# Reshaping a minibinder's interface with a transglutaminase-like protein

The target was a transglutaminase-like domain-containing protein from Pseudomonadota, possibly a single domain of a longer chain. Its binding site lay mostly on β-strands and neighbouring loops, which offered nonpolar side chains, charged residues and backbone groups available for hydrogen bonding.

Target sequence: MKVIIHHKTVYNYDAMTRSSIQMLRMTPLSMQRQQVLNWTLTLPAFGSESYDGFGNFCTLVNLHSPHRQLQITAEGEVEINIAIKAISDDRLPLGLFLRKTALTECSEPMIEFAAPFFDGANGLNRRNRLIDFSQALLERVKYIPGITHVASSAQDAFSLGSGVCQDHTHLFLACARYFGIAARYVSGYLHSDSAEHSASHAWAEACLDGKWYIFDVSNLLFSPSQHVQIAVGLDYNDTAPIRGVRIGGGVEKMNYAVRIMNEQQQQRAKTDNRTC

Starting binder, 69 residues: MNDYLDFEFQLLPSGRLRAYVYPVGEDADSPNATSKEVATWQQVARFLRKFFGPEVRVIGYHVDWDDDD

Predicted starting complex, target first:
Amino acid sequence: MKVIIHHKTVYNYDAMTRSSIQMLRMTPLSMQRQQVLNWTLTLPAFGSESYDGFGNFCTLVNLHSPHRQLQITAEGEVEINIAIKAISDDRLPLGLFLRKTALTECSEPMIEFAAPFFDGANGLNRRNRLIDFSQALLERVKYIPGITHVASSAQDAFSLGSGVCQDHTHLFLACARYFGIAARYVSGYLHSDSAEHSASHAWAEACLDGKWYIFDVSNLLFSPSQHVQIAVGLDYNDTAPIRGVRIGGGVEKMNYAVRIMNEQQQQRAKTDNRTC
Amino acid sequence: MNDYLDFEFQLLPSGRLRAYVYPVGEDADSPNATSKEVATWQQVARFLRKFFGPEVRVIGYHVDWDDDD
């Protein structure tokens, strides 16, 4: 399935920002389940390109002029291979993906909650246990925007009983890693049947018998047919589409819009524009 | 706020960041540049606050459903 992606992010500041730096993880790479056909970033200044320690494509923008707004646009075309459920990826040692982070520590209440899903794995299908865990996790921690923030930990979201895709992913990682399952944070896009409901998204992957499987807790999706991967890492801090620092700027307000259209959705949009 | 200094970052092959602080009009290669290798954006902000004060903030990206896009 071919998808056309347009992702615009706007930061507005209520005071002058003297200078800022943005680290962007907004460029997808071709891999077993997706092929990037073309991709363009529109940046507020020159972007230096490199790869991080996870192999993510990174763009570093140094903005030395005063500003009250940042605009970053990512756009292009990606072909998704919907037949591939799991990938091989042995570029990094699995032991790296067992490391806890400050955002993914597994508290005692979380261990008690998770333990029934991870014990007795002798000869049982581990993927089905993780699917059951994901379902229980979504019931325990409701998808509710506006309650958590970028610095909220898995423990914070578990205690609140609410969170977004970042929190669900961190909770999955914290529990899976505690019980000895290598797992990683993935950032990217989720395609919807309605282009207006497509989103910048995050989900987990877990390595089972040498292959990486998707666990999207927020949506209860376990196949990659709707997902476009951009970055992988240990938590949000390794994978967030935009991170950085600023000098000044007062209160930051971020808004984003993602539009993802397959060929059929794009053809309908062209037909509708002709009737205008 | 220190109007005499500027800053930039380099992504290292290890995945860590090297933060540079230097006089306005110079660059990271300047003999007057100070630098530090850091692992997190919070560590970057802490380092820069030594030079630029408390107005140094981390830029975030949070997926939130109630956007007005």

All structures and outcomes here were computed, not measured, so real binding may differ. Each round changed the best design so far, initially the starting binder. Replacements always refer to the binder, and target residues are marked as such.

## The N-terminal segment and the helix

Round 1 tried N2→D in the opening loop, where the asparagine's backbone hydrogen-bonded to target R18. Predicted affinity was essentially unchanged, and N2 stayed. Aspartate made the same bond, which probably depended little on the side chain.

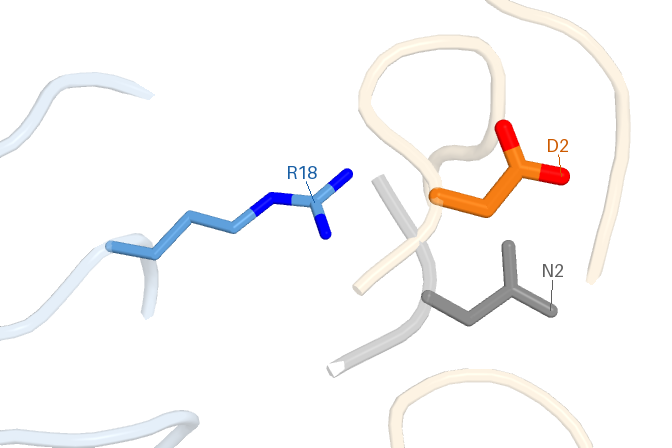
N2→D beside target R18, with the old side chain in gray, the new one in orange and target residues in blue. Here and below, any dashes link polar atoms that lie close in one sampled model; a bond that most other predictions lack is treated as absent in the text.

Round 2 combined F9→W + F52→H. In the first strand, F9 rested against target I21 and V245 and bonded through its backbone to target N62, while F52 in the helix touched target R18 and I247. Predicted affinity decreased sharply, and the pair was dropped. The variant could not be placed reliably on the target. Tryptophan may have been too bulky, or histidine too polar, but their effects could not be separated.

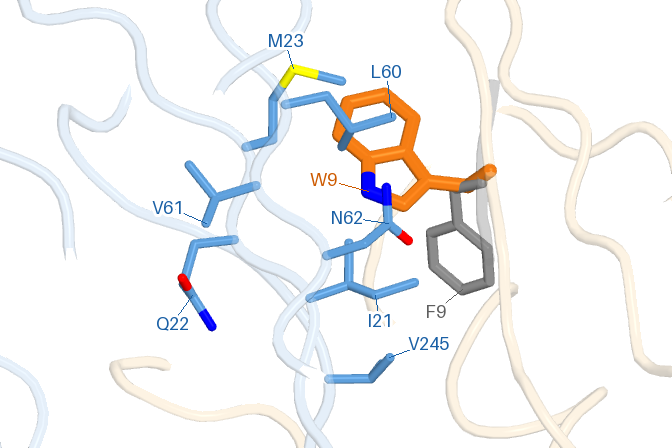
F9→W, with the variant laid onto the earlier design's pose, near target I21, M23, L60, N62 and V245.

## The fourth strand and the loops

Round 3 made the replacement R57→V in the fourth strand. The arginine paired backbone to backbone with target R246 and lay against it, bringing like charges close. There was no appreciable change in predicted affinity, so R57 remained. Valine kept the pairing and packing, while binder G60 lost its bond to target E252. Removing the charge apparently offered no net benefit.

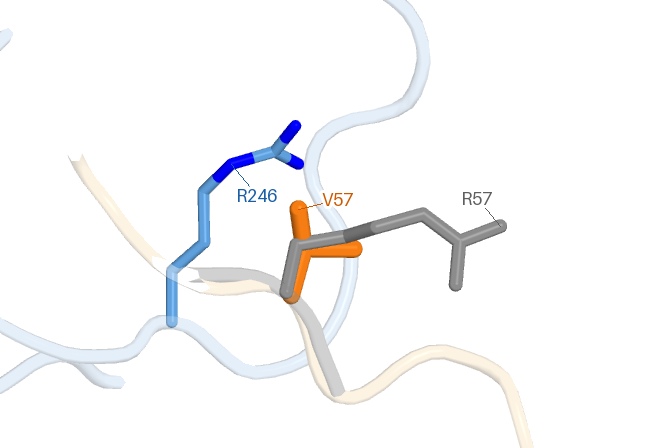
R57→V next to target R246.

In round 4, Y61→F removed a hydroxyl from the C-terminal loop. The tyrosine hydrogen-bonded to target H7 and S200, nestled among target T9, P241, I242, M254 and Y256, and made a backbone bond to target Y236. Predicted affinity decreased, and tyrosine was retained. Phenylalanine lay against target V150 instead, and binder I59 and G60 lost backbone bonds to target R243 and Y11. The hydroxyl probably held the ring in its partly polar pocket, steadying the adjacent loop.

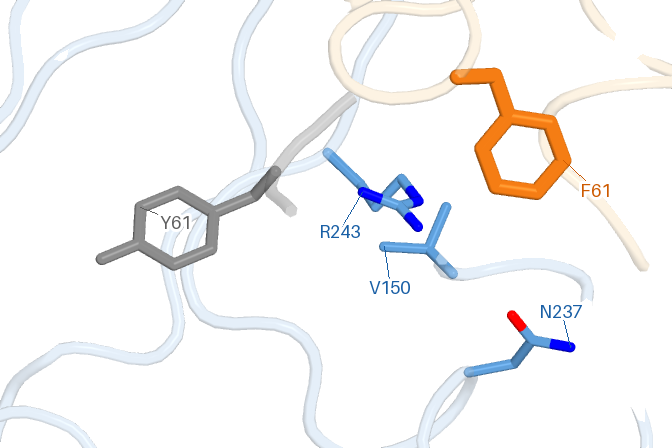
Y61→F, with the old binder laid onto the new pose, near target V150, N237 and R243.

Round 5 tested I59→Y. This loop isoleucine contacted target Y11, G244, V245 and R246, with backbone bonds to target R243 and G244. Predicted affinity stayed about level, and the replacement was not adopted. Tyrosine additionally reached target L70 and E252 and hydrogen-bonded to target Q22 and the backbone of target I21. Lost bonds, including that from binder G60 to target E252, may have offset these gains.

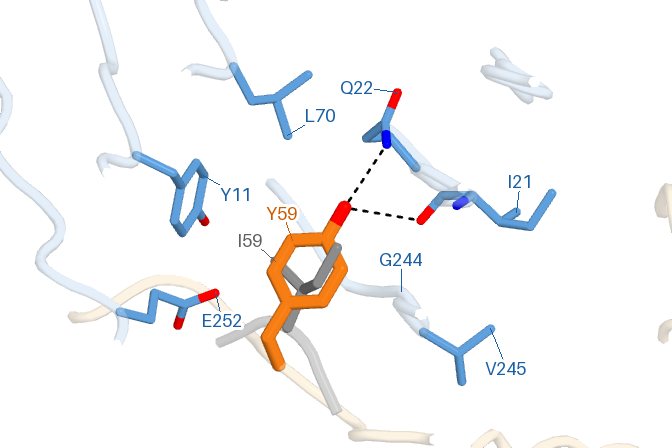
I59→Y among target Y11, I21, Q22, L70, G244, V245 and E252.

Round 6 introduced D3→N in the opening loop, where aspartate only grazed target R18. The replacement left predicted affinity much as it was and was set aside. Asparagine was equally peripheral, suggesting that the charge mattered little in this design.

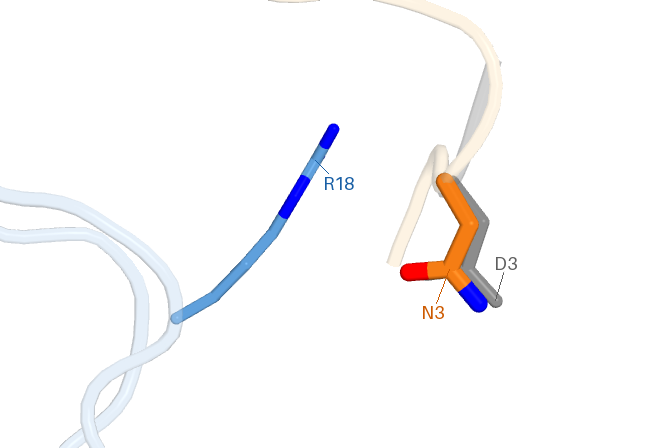
D3→N near target R18.

Round 7 examined H62→T, at a loop histidine that leaned on target H149 and V150. Predicted affinity held steady, and H62 stayed. Threonine merely brushed target V150, M254 and Y256, and binder Y61 lost its packing against target H7. The histidine's contacts therefore seemed dispensable.

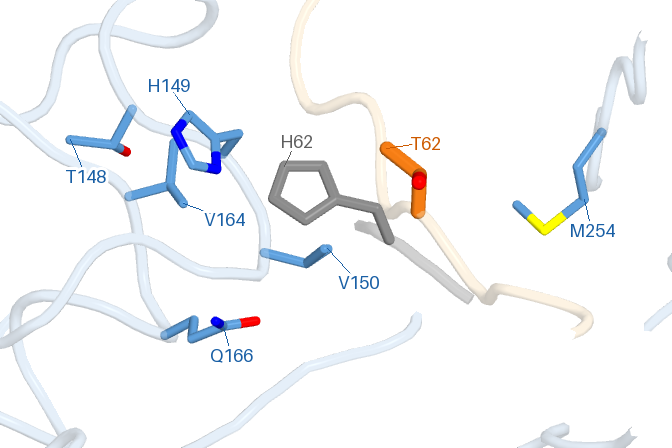
H62→T with target H149, V150, V164, Q166 and M254.

## The first strand and the C-terminal region

Round 8 brought F7→P to the first strand, where phenylalanine touched target S19, I21 and I247. Predicted affinity increased, making this the best design so far. Proline itself packed only against target I247, but binder D6 gained a salt bridge to target R18 and contact with target S19, and the backbone of binder Y4 bonded to target R18. Proline restricts backbone rotation, so it may have positioned its neighbours well enough to outweigh the loss of the aromatic ring.

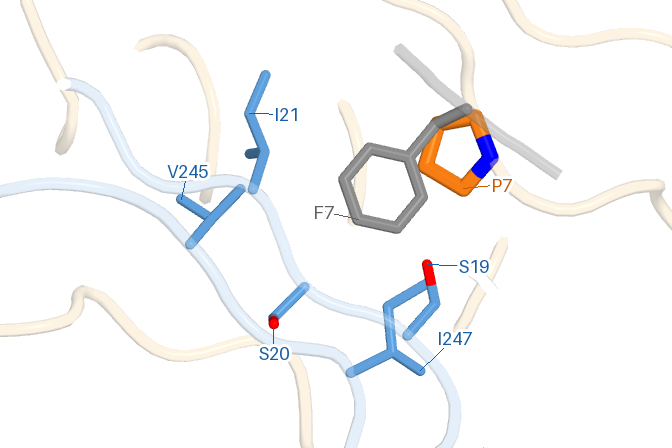
F7→P beside target S19, S20, I21, V245 and I247.

Round 9 added V58→L + V63→E to the proline design. V58 in the fourth strand only skimmed target R243 through R246 and E252, whereas V63 in the loop rested on target V164 and C165. No clear change in predicted affinity followed, and neither was kept. Leucine made a backbone bond to target R246, while glutamate found no lasting partner. Gains and losses across the interface may have cancelled.

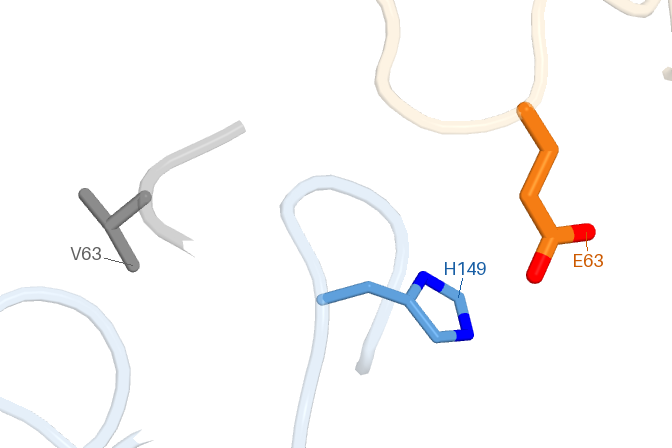
V63→E near target H149, with the old binder laid onto the new pose.

In round 10, P7→A replaced the proline lying against target I247. Predicted affinity decreased, so proline stayed. Alanine had only a glancing contact with target H64, and the interactions that binder Y4 and D6 had gained in round 8 disappeared, although binder N2 and L5 bonded to target R18. A small side chain was apparently insufficient, which pointed to proline's ring and backbone constraint.

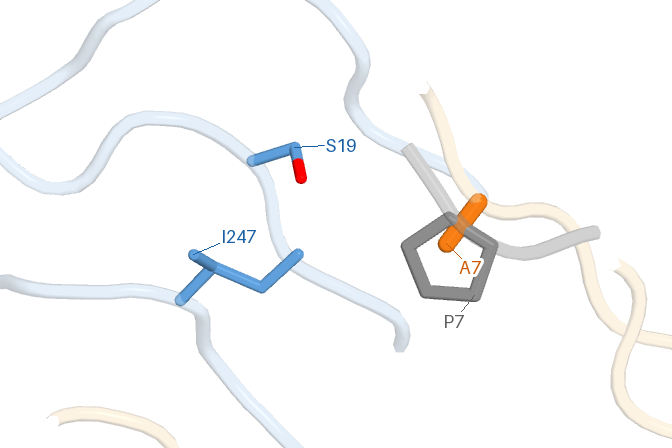
P7→A with target S19 and I247.

## The helix, the fourth strand and the tail

Round 11 paired F52→W + V56→D. F52 lay against target R18 and I247, and V56 sat at the fringe of target R246 and I247. The result was a large decrease in predicted affinity, and both were discarded. Tryptophan retained the old partners, but aspartate made no stable contact. The binder shifted, breaking the backbone bonds from its E55 and R57 to target G248 and R246. Aspartate is poorly suited to β-strands and may have disturbed this pairing, though tryptophan's bulk could also have contributed.

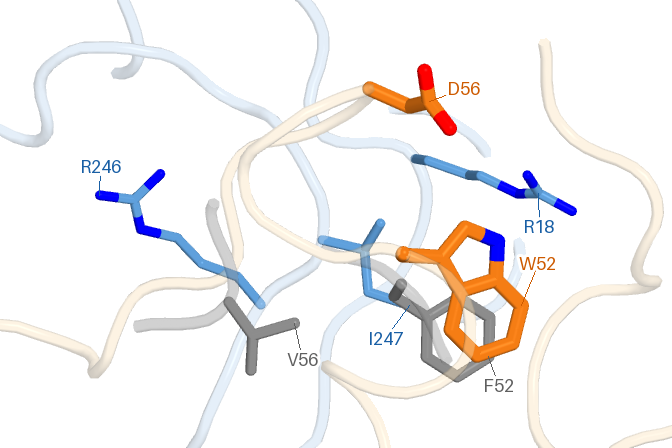
F52→W + V56→D near target R18, R246 and I247.

Round 12 tried F52→V + D69→A, changing the same phenylalanine on target R18 and I247 and the terminal aspartate, which touched target H197. Predicted affinity decreased, and the pair was not carried forward. Valine kept only target I247, alanine had no persistent contact, and binder Y4, D6 and E8 lost interactions with target R18, S19 and H64, respectively. A looser N-terminal segment was a possible cause, but neither replacement was tested alone.

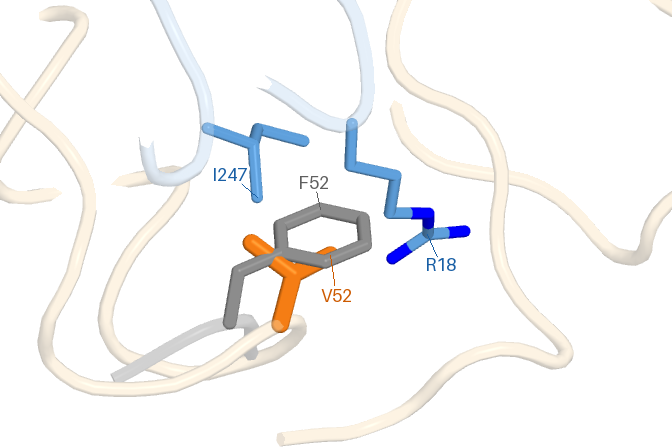
F52→V beside target R18 and I247.

Round 13 repeated H62→T, now with P7 present and the histidine still against target H149 and V150. Again predicted affinity hardly moved, and H62 remained. Threonine made only faint contacts, and binder D64 let go of target P145 and G146. This part of the loop appeared to contribute little.

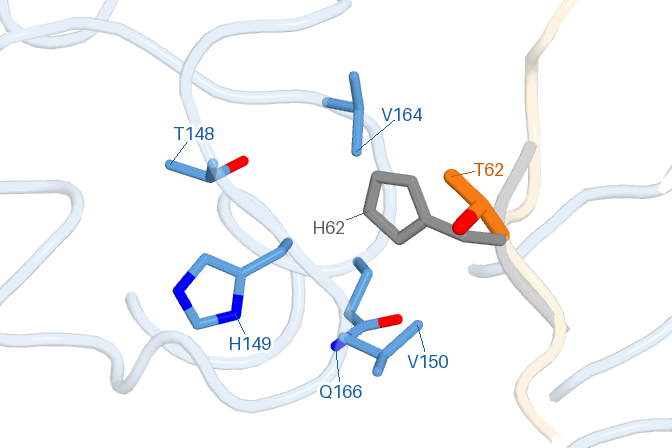
H62→T near target T148, H149, V150, V164 and Q166.

Round 14 tested R57→Q at the arginine that paired with and lay alongside target R246. A decrease in predicted affinity left arginine in place. Glutamine preserved both interactions, but binder L17 lost contact with target L60, and binder I59 and G60 lost backbone bonds to target R243 and Y11. The cost may have been indirect, since the local contacts did not explain why valine had been tolerated earlier and glutamine was not.

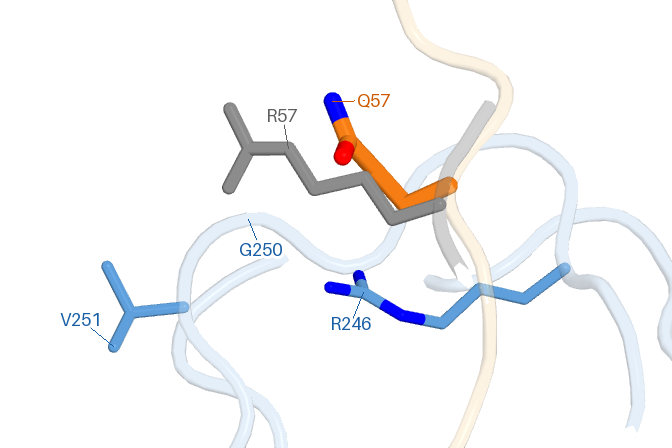
R57→Q with target R246, G250 and V251.

Round 15 used R57→E + D66→E, reversing the charge beside target R246 and lengthening a tail residue that touched target Y256. Predicted affinity decreased, and both were rejected. E57 kept the backbone pairing and packing but formed no salt bridge, while E66 had no steady partner. The binder shifted and lost the same contacts described for round 14. Either replacement could have been responsible, but offering target R246 an opposite charge brought no evident reward.

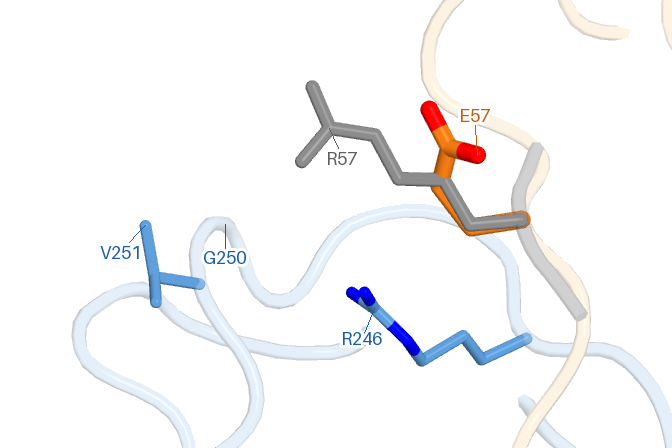
R57→E with target R246, G250 and V251.

## The nonpolar contacts of the first strand and helix

Round 16 combined F9→V + F52→V. At this stage F9 rested on target I21, and F52 on target R18 and I247. Predicted affinity increased, and both valines were kept. V9 held target I21 and made a backbone bond to target N62, while V52 held target I247. The backbones of binder N2, D3 and L5 bonded to target R18 as binder Y4 released it. Smaller side chains may have let the N-terminal segment settle more favorably. Because F52→V had also appeared in an unfavorable pair and F9→V was never tested alone, the credit belonged to the combination.

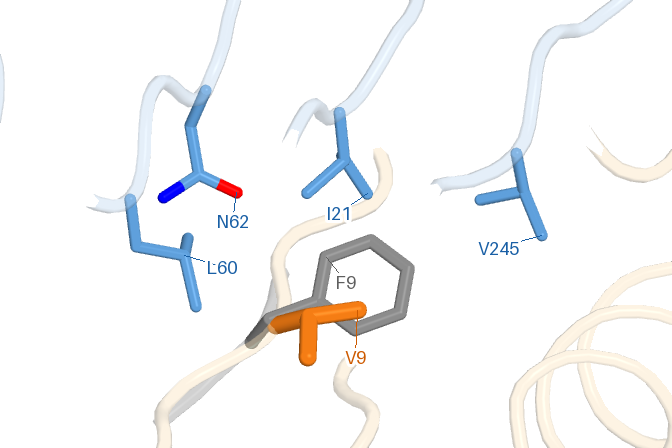
F9→V among target I21, L60, N62 and V245.

## The interface as a whole

The overall best design carried F7→P + F9→V + F52→V, with a confidently modelled interface and a large increase in predicted affinity over the start.

Final sequence: MNDYLDPEVQLLPSGRLRAYVYPVGEDADSPNATSKEVATWQQVARFLRKFVGPEVRVIGYHVDWDDDD

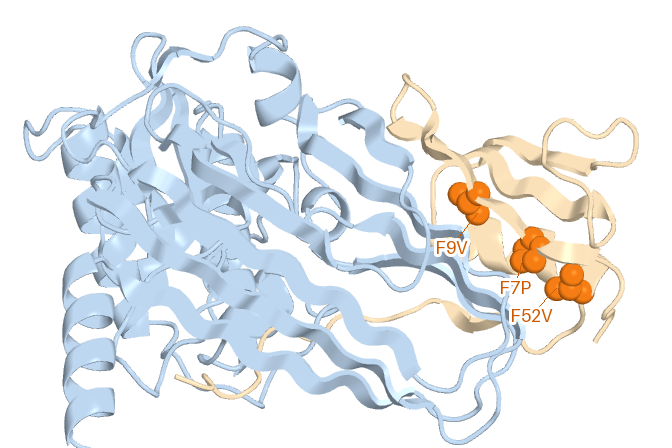
The final complex, with the target in pale blue, the binder in pale orange and side chains that differ from the start as orange spheres.

Around target I21 and I247, the predictions favored compact nonpolar binder residues: proline at position 7, and valines at 9 and 52 together. Beside them, target R18 took backbone bonds from the binder's N-terminal segment and salt bridges from its D3 and D6. Binder L11, L17, W41 and V44 covered the patch around target M23 and V245, though they were never varied.

The predictions also favored keeping the backbones of binder E55, R57 and I59 paired with target G248, R246 and G244, and a tyrosine at 61 to hydrogen-bond to target H7. Binder positions 2, 3 and 62 tolerated the replacements tried. The choices to avoid in the binder, on this computed evidence, were alanine at 7, phenylalanine at 61, glutamine at 57, and the combinations that put tryptophan at 9 or 52 or an acidic residue in the fourth strand.